Scientist: The target is a thiamine pyrophosphate-binding protein from Bacillus: MIDLKTRPLRQILESNNIKYAVSVPCTILASYYDFHDSDKLENIIVTREEEGIGIISGLSIANEKAVIMMQNSGLGNCLNSLASLSISYKIGFVILVSLRGDDTFETNPVQNVIGSATRNIIESLGCKFFEITSISQLENTFREALDLVACYNEPVFILLPRKEMLK

The starting design is an 89-residue minibinder: MKEVQNIYVNTKSGQAVLDVDEYPDGKTVNIYFVFVNKKGEAIEAAVDIDLETGEILKVKKRKTKKKKKSKEELLEMIEELKEEFEKES

A model of the two together, with the target as the first chain:
């Protein structure tokens, strides 16, 4: 395996010709701030997840290649826009979700509720998701997710271990 | 038509408007989108979508030269896009 200490998400996005990365300022962004020097990839920072869904949905209908990133707790801030804008109108995109509370060693009850609920929330929306356990799986998973978006025109989620995303 | 959603986003990274209108028949939705990126390019799209199938019935896309980034300018761009889209039917 190549050294994963570099920022492989940027490399994966650029190699798939992703032009826009929509993100909510959170812990996940600390791992990805090296986008600001790219002439290929623009980081669009929004303050609310529902705003991000609006932008990524518009970029999708414009046939601009983009991805959206958030923490799993942010799903609650965009459930309505996912359901009423993206899913209902068959607008697809890939969502990268950093997972909190999905660790068997987590002892804080608030974190466990969010972690255990994430998959059920996505399933309740009728959407597909992938889970990875290390960043080395992301490239193949991302391409597979893009294929599903092209096939079904709906959001496709990739669940990321939060610890890997903080690197 | 009836506007059912309107999203305006103003961030340091860019500005966007997305507007959703439903036709009275309850079977078709319009979506209009304008986003001005960091380079000052306006990305514009307008679609009609069949709600039962998700099929794109009509589409217009364009990128235009750099423009000032104000809410008023975005709204003017949406109106221009709507006018052009309607004429294409």
């Amino acid at each position: 395996m190549i050294d994963l200490k570099t920022r492989p998400l940027r490399q994966i996005l650029e190699s798939n010709n992703i032009k826009y990365a929509v993100s909510v300022p959170c812990t996940i962004l600390a791992s990805y701030y090296d986008f600001h020097d790219s002439d290929k990839l623009e980081n669009i920072i929004v303050t609310r997840e529902e705003e991000g869904i609006g932008i990524i949905s518009g970029l999708s209908i414009a046939n601009e290649k983009a991805v959206i990133m958030m923490q799993n707790s942010g799903l609650g801030n965009c459930l309505n826009s996912l359901a009423s804008l993206s899913i209902s109108y068959k607008i697809g995109f890939v969502i990268l979700v950093s997972l909190r509370g999905d660790d068997t060693f987590e002892t804080n009850p608030v974190q466990n509720v969010i972690g255990s609920a994430t998959r059920n929330i996505i399933e309740s929306l009728g959407c597909k998701f992938f889970e990875i356990t290390s960043i080395s799986q992301l490239e193949n998973t991302f391409r597979e997710a893009l294929d599903l978006v092209a096939c079904y025109n709906e959001p496709v989620f990739i669940l990321l271990p939060r610890k890997e995303m903080l690197k | 038509m009836k506007e059912v959603q309107n999203i305006y986003v103003n961030t340091k990274s860019g500005q966007a408007v997305l507007d959703v209108d439903e036709y009275p028949d309850g079977k078709t939705v319009n979506i209009y989108f304008v986003f001005v990126n960091k380079k000052g390019e306006a990305i514009e799209a307008a679609v009609d979508i069949d709600l039962e199938t998700g099929e794109i019935l009509k589409v217009k896309k364009r990128k235009t030269k750099k423009k000032k980034k104000s809410k008023e300018e975005l709204l003017e761009m949406i109106e221009e896009l709507k006018e052009e889209f309607e004429k294409e039917s």

How does it sit?

Colleague: All structures and binding outcomes here are computed predictions, not measurements. The binder lays a five-stranded sheet across the target's helices. Binder V9, L18, I31, F33, A45 and V47 cover the target helix running through E51 to A62, while binder V20, V29, I31 and L51 gather around target Y89.

Scientist: Round one makes the binder changes F33E and K39R. What happens?

Colleague: F33 rests on target G58 and L59, and K39 grazes target D39. The result is a predicted loss. E33 lies against target G58 and I61, and R39 forms a salt bridge with target E42. Putting a carboxylate on a nonpolar surface probably costs more than the bridge returns.

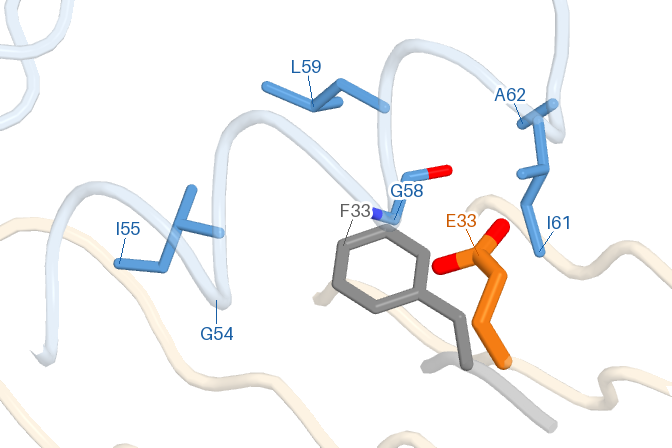
F33E beside target G58, L59 and I61, with the old side chain gray, the new one orange and target residues blue. Each close-up shows one of several predicted models, with close polar atoms joined by dashes; only those that persist from model to model count as bonds in the text.

Scientist: What about V29Q with N37A?

Colleague: V29 touches target Y89, and N37 hydrogen-bonds to target Y20. This is expected to be a weaker binder than the start. Q29 adds a hydrogen bond to target Y89, but alanine cannot keep the one to target Y20, which may outweigh it.

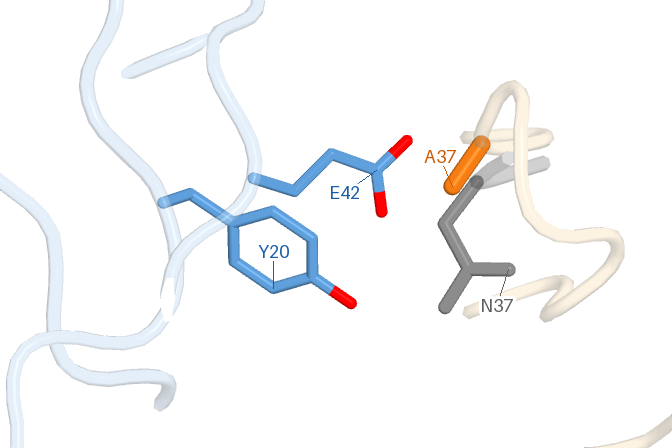
N37A near target Y20 and E42.

Scientist: And L18A, A45V and K61N?

Colleague: L18 contacts target S57 and L85, A45 target I61 and A62, and K61 target A62 and N63. Together they bring a predicted loss. V45 keeps its partners and N61 hydrogen-bonds to the backbone of target A62, but A18 no longer reaches the target. The missing leucine packing is a plausible cause.

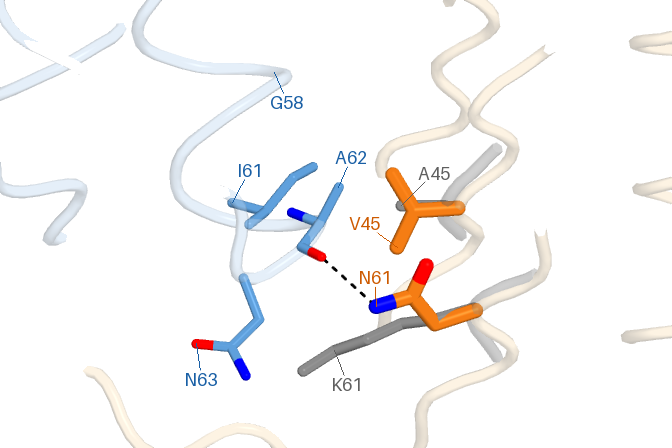
A45V and K61N near target I61, A62 and N63.

Scientist: How do L18F and I43S fare?

Colleague: L18 sits on target S57 and L85, and I43 on target Y20 and E64. A weaker binder is expected. F18 adds contact with target G58, while S43 hydrogen-bonds to target E64 but leaves target Y20. Either a crowded ring or the lost isoleucine surface could be responsible.

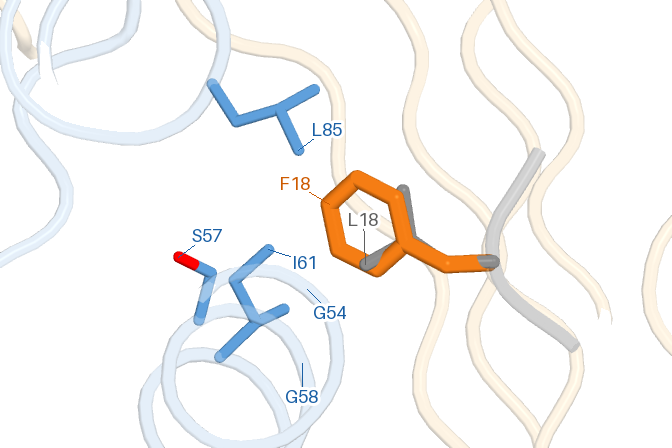
L18F beside target S57, G58 and L85.

Scientist: Round five combines Q5A, V59Q and S89N.

Colleague: Q5 hydrogen-bonds to the backbone of target S84, while binder V59 and S89 have no lasting contact. Predicted binding is about the same, so the start remains the best design so far. None of the new residues engages the target, suggesting that the Q5 bond is dispensable.

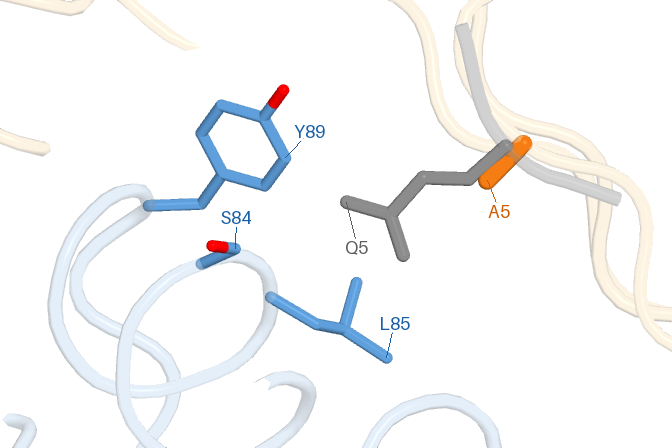
Q5A near target S84, L85 and Y89.

Scientist: What do F35D and I43N do?

Colleague: F35 covers target Y20 and I44, and I43 meets target Y20 and E64. The predicted loss is large, and the binder has no reliable placement. Both hydrophobic neighbors of target Y20 turn polar at once, which probably removes an anchor.

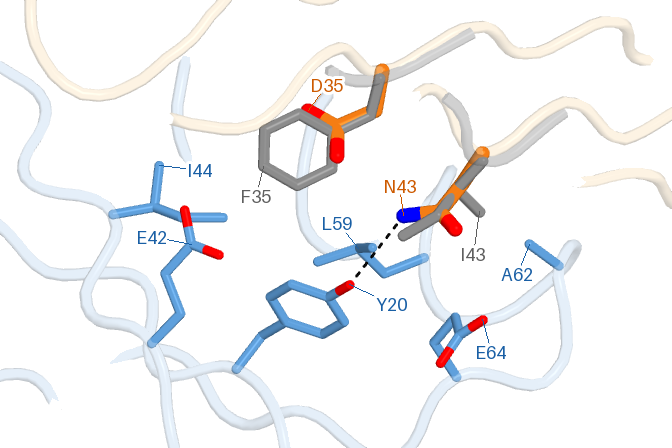
F35D and I43N with target Y20, I44 and E64.

Scientist: And L18E with F33M?

Colleague: L18 lies on target S57 and L85, and F33 on target G58 and L59. This is expected to be a much weaker binder. E18 trades its packing for a hydrogen bond to the backbone of target G58, and M33 touches target G58, I61 and A62. Burying an acid and giving up a flat ring may both hurt.

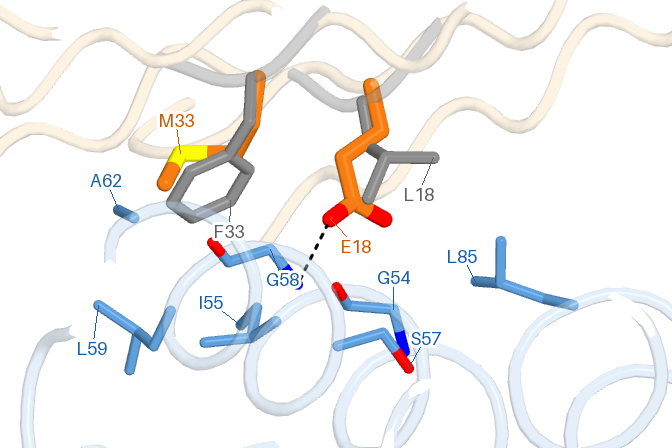
L18E and F33M around target S57, G58, L59 and L85.

Scientist: Round eight has E22I, F33M and K38N.

Colleague: E22 brushes target Y89, F33 covers target G58 and L59, and K38 leans on target E42 and hydrogen-bonds to it through its own backbone. A large loss is predicted, with no dependable pose to inspect. F33M is suspect because it recurs, but it never appears alone.

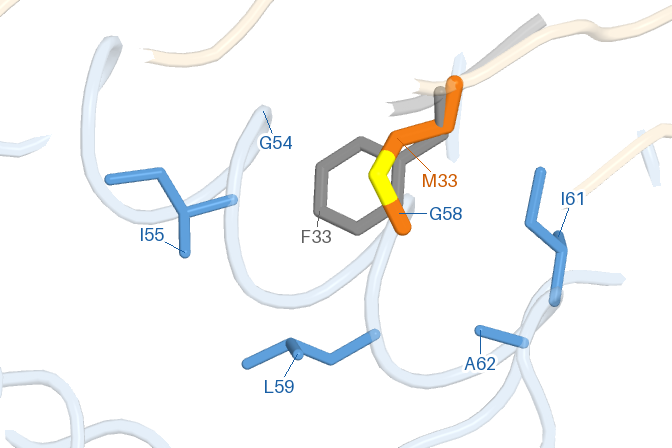
F33M with target G58, L59 and A62.

Scientist: What about L18M and E52L?

Colleague: L18 meets target S57 and L85, and E52 only skims target K90. Predicted binding is essentially unchanged, and neither change is kept. M18 holds both of leucine's contacts, while L52 finds no partner. A flexible hydrophobic side chain of similar size seems acceptable at binder position 18.

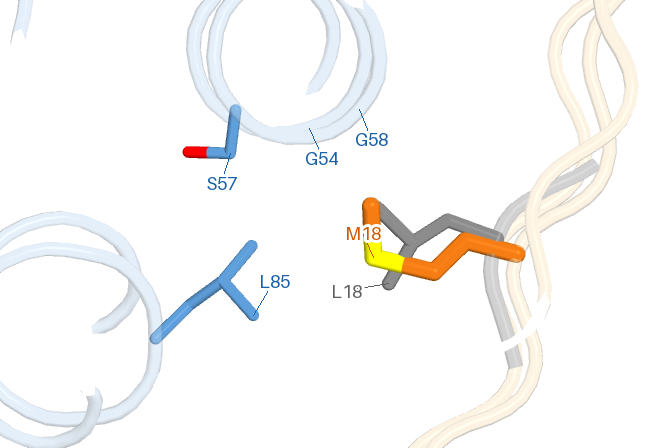
L18M beside target S57 and L85.

Scientist: And E22Y with L51N?

Colleague: E22 is at the fringe of target Y89, and L51 rests against it. The prediction is level with the start. Y22 and N51 both contact that tyrosine, N51 with a hydrogen bond, but binder Q5 and S13 lose bonds to the target backbone. The effects may cancel.

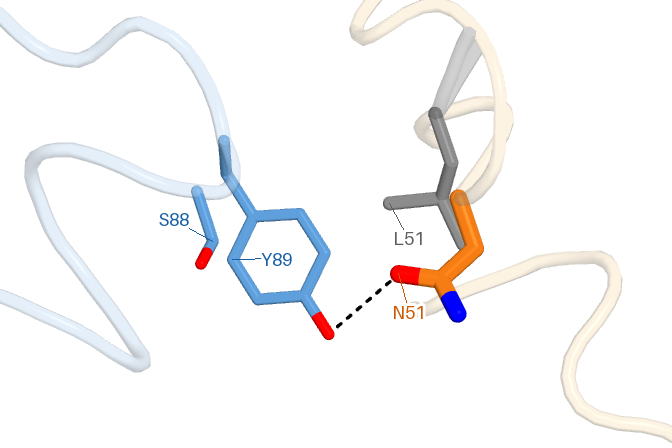
L51N near target S88 and Y89.

Scientist: Round eleven pairs E22F with G54Q.

Colleague: Binder E22 and G54 hardly reach target Y89 and K90, respectively. The pair gives a predicted loss. Q54 settles against target K90, F22 makes no stable contact, and binder T11 slips off target V46. These contacts don't clearly explain the result.

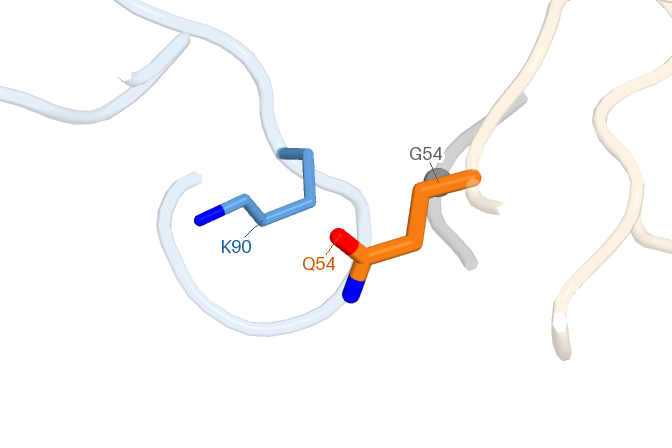
Binder G54Q beside target K90.

Scientist: How about E22W and F33W?

Colleague: E22 grazes target Y89, and F33 sits over target G58 and L59. A much weaker binder is expected. W22 packs and hydrogen-bonds with target Y89, and W33 adds target I55. However, binder F35 and N37 lose target Y20, and binder E41 nears the like-charged target E42. The bulky rings may shift the sheet.

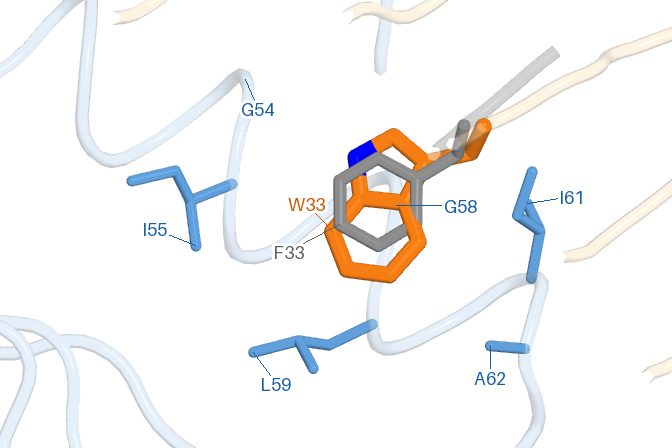
F33W over target I55, G58 and L59.

Scientist: How about V59Q and K61E?

Colleague: V59 has no regular partner, and K61 lies against target A62 and N63. This is a predicted gain and becomes the best design so far. Q59 hydrogen-bonds to the backbone of target I61, and E61 to target N63. These bonds plausibly outweigh contacts lost at target Y20 and E42. Q59 makes no such bond in round five, so its role seems to depend on context.

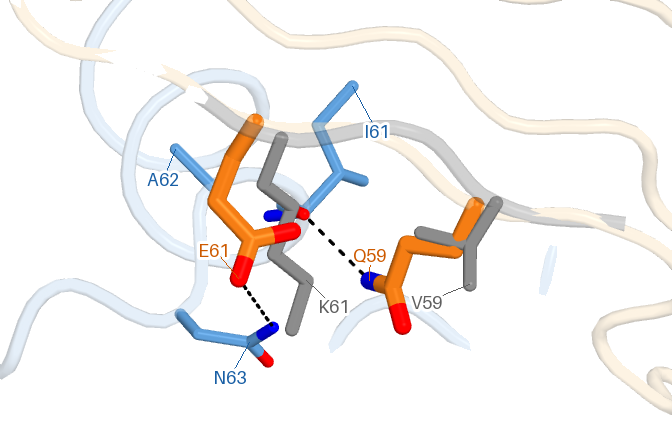
V59Q and K61E near target I61, A62 and N63.

Scientist: On that design, what do V29A and E61K do?

Colleague: V29 contacts target Y89, and E61 hydrogen-bonds to target N63. They produce a large predicted loss. A29 still touches the tyrosine, K61 returns to target A62 and N63 without the bond, and binder L18 leaves target S57. Thinner cover over the tyrosine may matter, though the two changes cannot be separated.

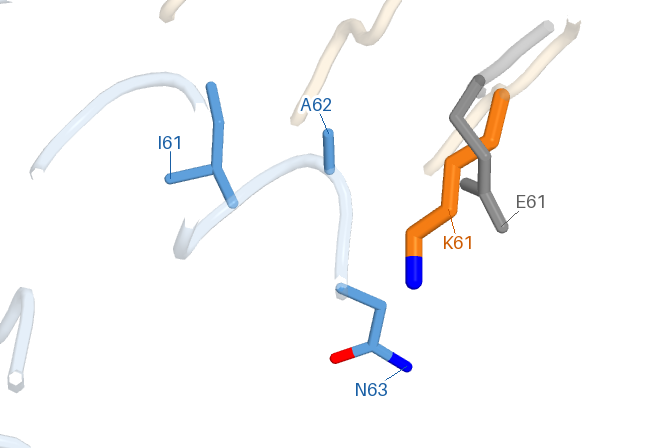
E61K near target I61, A62 and N63.

Scientist: Round fifteen brings V29M, V47W and G54E.

Colleague: V29 touches target Y89, V47 target I61, and G54 just reaches target K90. This is expected to be a far weaker binder than the best design so far. Those contacts persist and W47 adds target I91, while binder L18 loses target S57. The extra bulk may keep the sheet from seating closely.

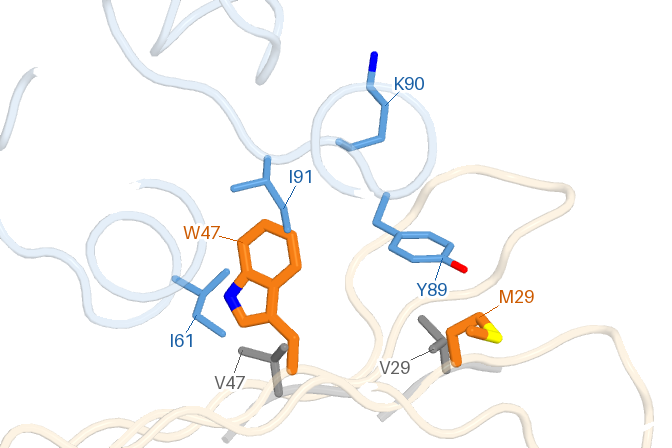
V29M and V47W among target I61, Y89 and I91.

Scientist: And V47A, E61K and T64F?

Colleague: V47 rests on target I61, E61 bonds to target N63, and T64 has no steady partner. A stronger binder is expected, and all three changes are carried forward. A47 keeps target I61, while K61 now hydrogen-bonds to the backbone of target A62 and forms a salt bridge with target E64. F64 stays off the target. Binder I31 gains target I91, and the backbone of binder T53 bonds to target N153. The smaller residue at binder position 47 may let the sheet settle differently, but no change is isolated.

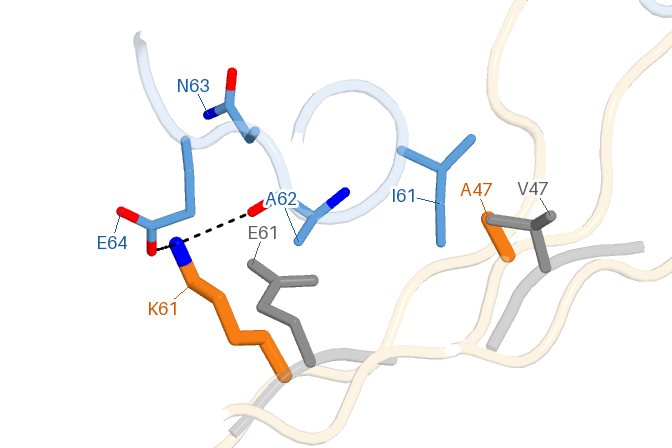
V47A and E61K near target I61, A62 and E64.

Scientist: From there, what about Y23N and Q59Y?

Colleague: Y23 makes no lasting contact, and Q59 bonds to the backbone of target I61. Predicted binding holds about level, so neither change is kept. N23 remains unengaged, and Y59 bonds to the backbone of target A62 instead. One hydrogen bond apparently substitutes for the other.

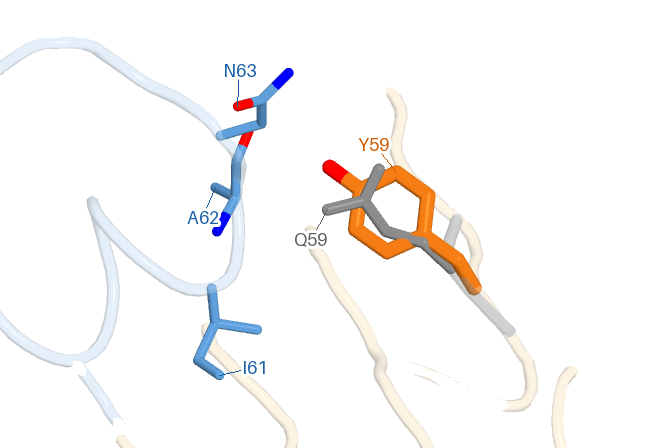
Q59Y beside target I61 and A62.

Scientist: And I43V, D50A and T53I?

Colleague: I43 contacts target Y20, D50 skims target K90, and the T53 backbone bonds to target N153. The outcome is a large predicted loss, with no trustworthy pose. Less packing on target Y20 or a disturbed binder loop could contribute, but there are no new contacts to judge by.

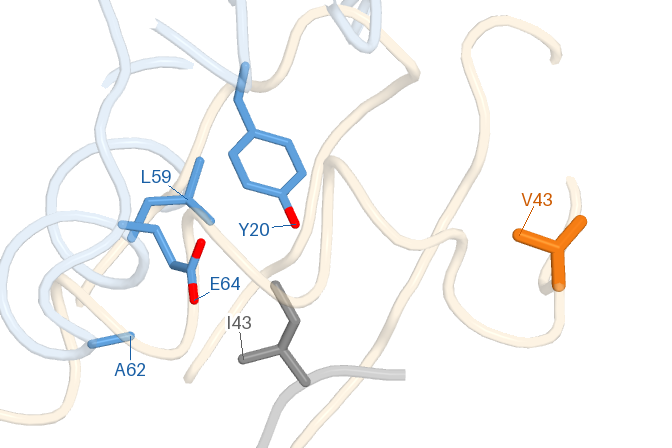
I43V laid onto the earlier design's pose, near target Y20 and E64.

Scientist: Which design is best overall?

Colleague: The one from round sixteen, carrying V47A, V59Q and T64F, with K61 restored. It is expected to be a much stronger binder than the start, and its interface is confidently predicted. Its sequence is: MKEVQNIYVNTKSGQAVLDVDEYPDGKTVNIYFVFVNKKGEAIEAAADIDLETGEILKQKKRKFKKKKKSKEELLEMIEELKEEFEKES

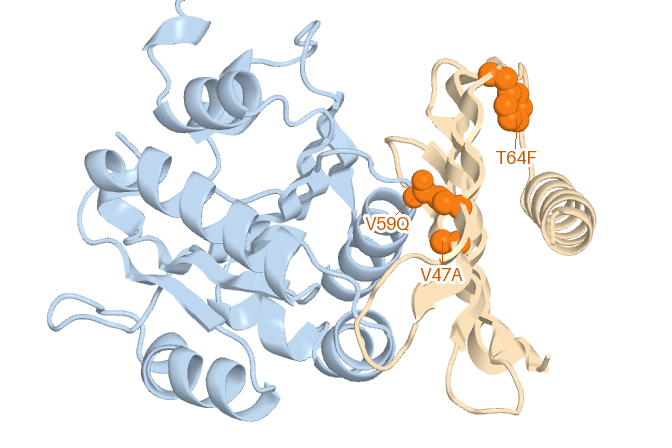
The final complex, with the target pale blue, the binder pale orange and side chains that differ from the start as orange spheres.

Scientist: So what does this target want from a binder?

Colleague: The predictions favor a closely fitted hydrophobic center. On the binder, that means phenylalanine at 33 over target G58 and L59, leucine or methionine at 18 against target S57 and L85, and F35 and I43 by target I44 and Y20. They also favor keeping valine at binder 29 against target Y89, and a small side chain at binder 47 facing target I61.

At the rim, they favor a hydrogen-bond donor at binder 59 that reaches the target backbone, and a residue at binder 61 that bonds around target A62 to E64, with glutamate or lysine serving according to context. They disfavor acids on the nonpolar patches, trimming binder 18, and tryptophan at binder 33 or 47. Every round combines changes, so these preferences are inferences, but added contacts alone repeatedly fail to give a predicted gain.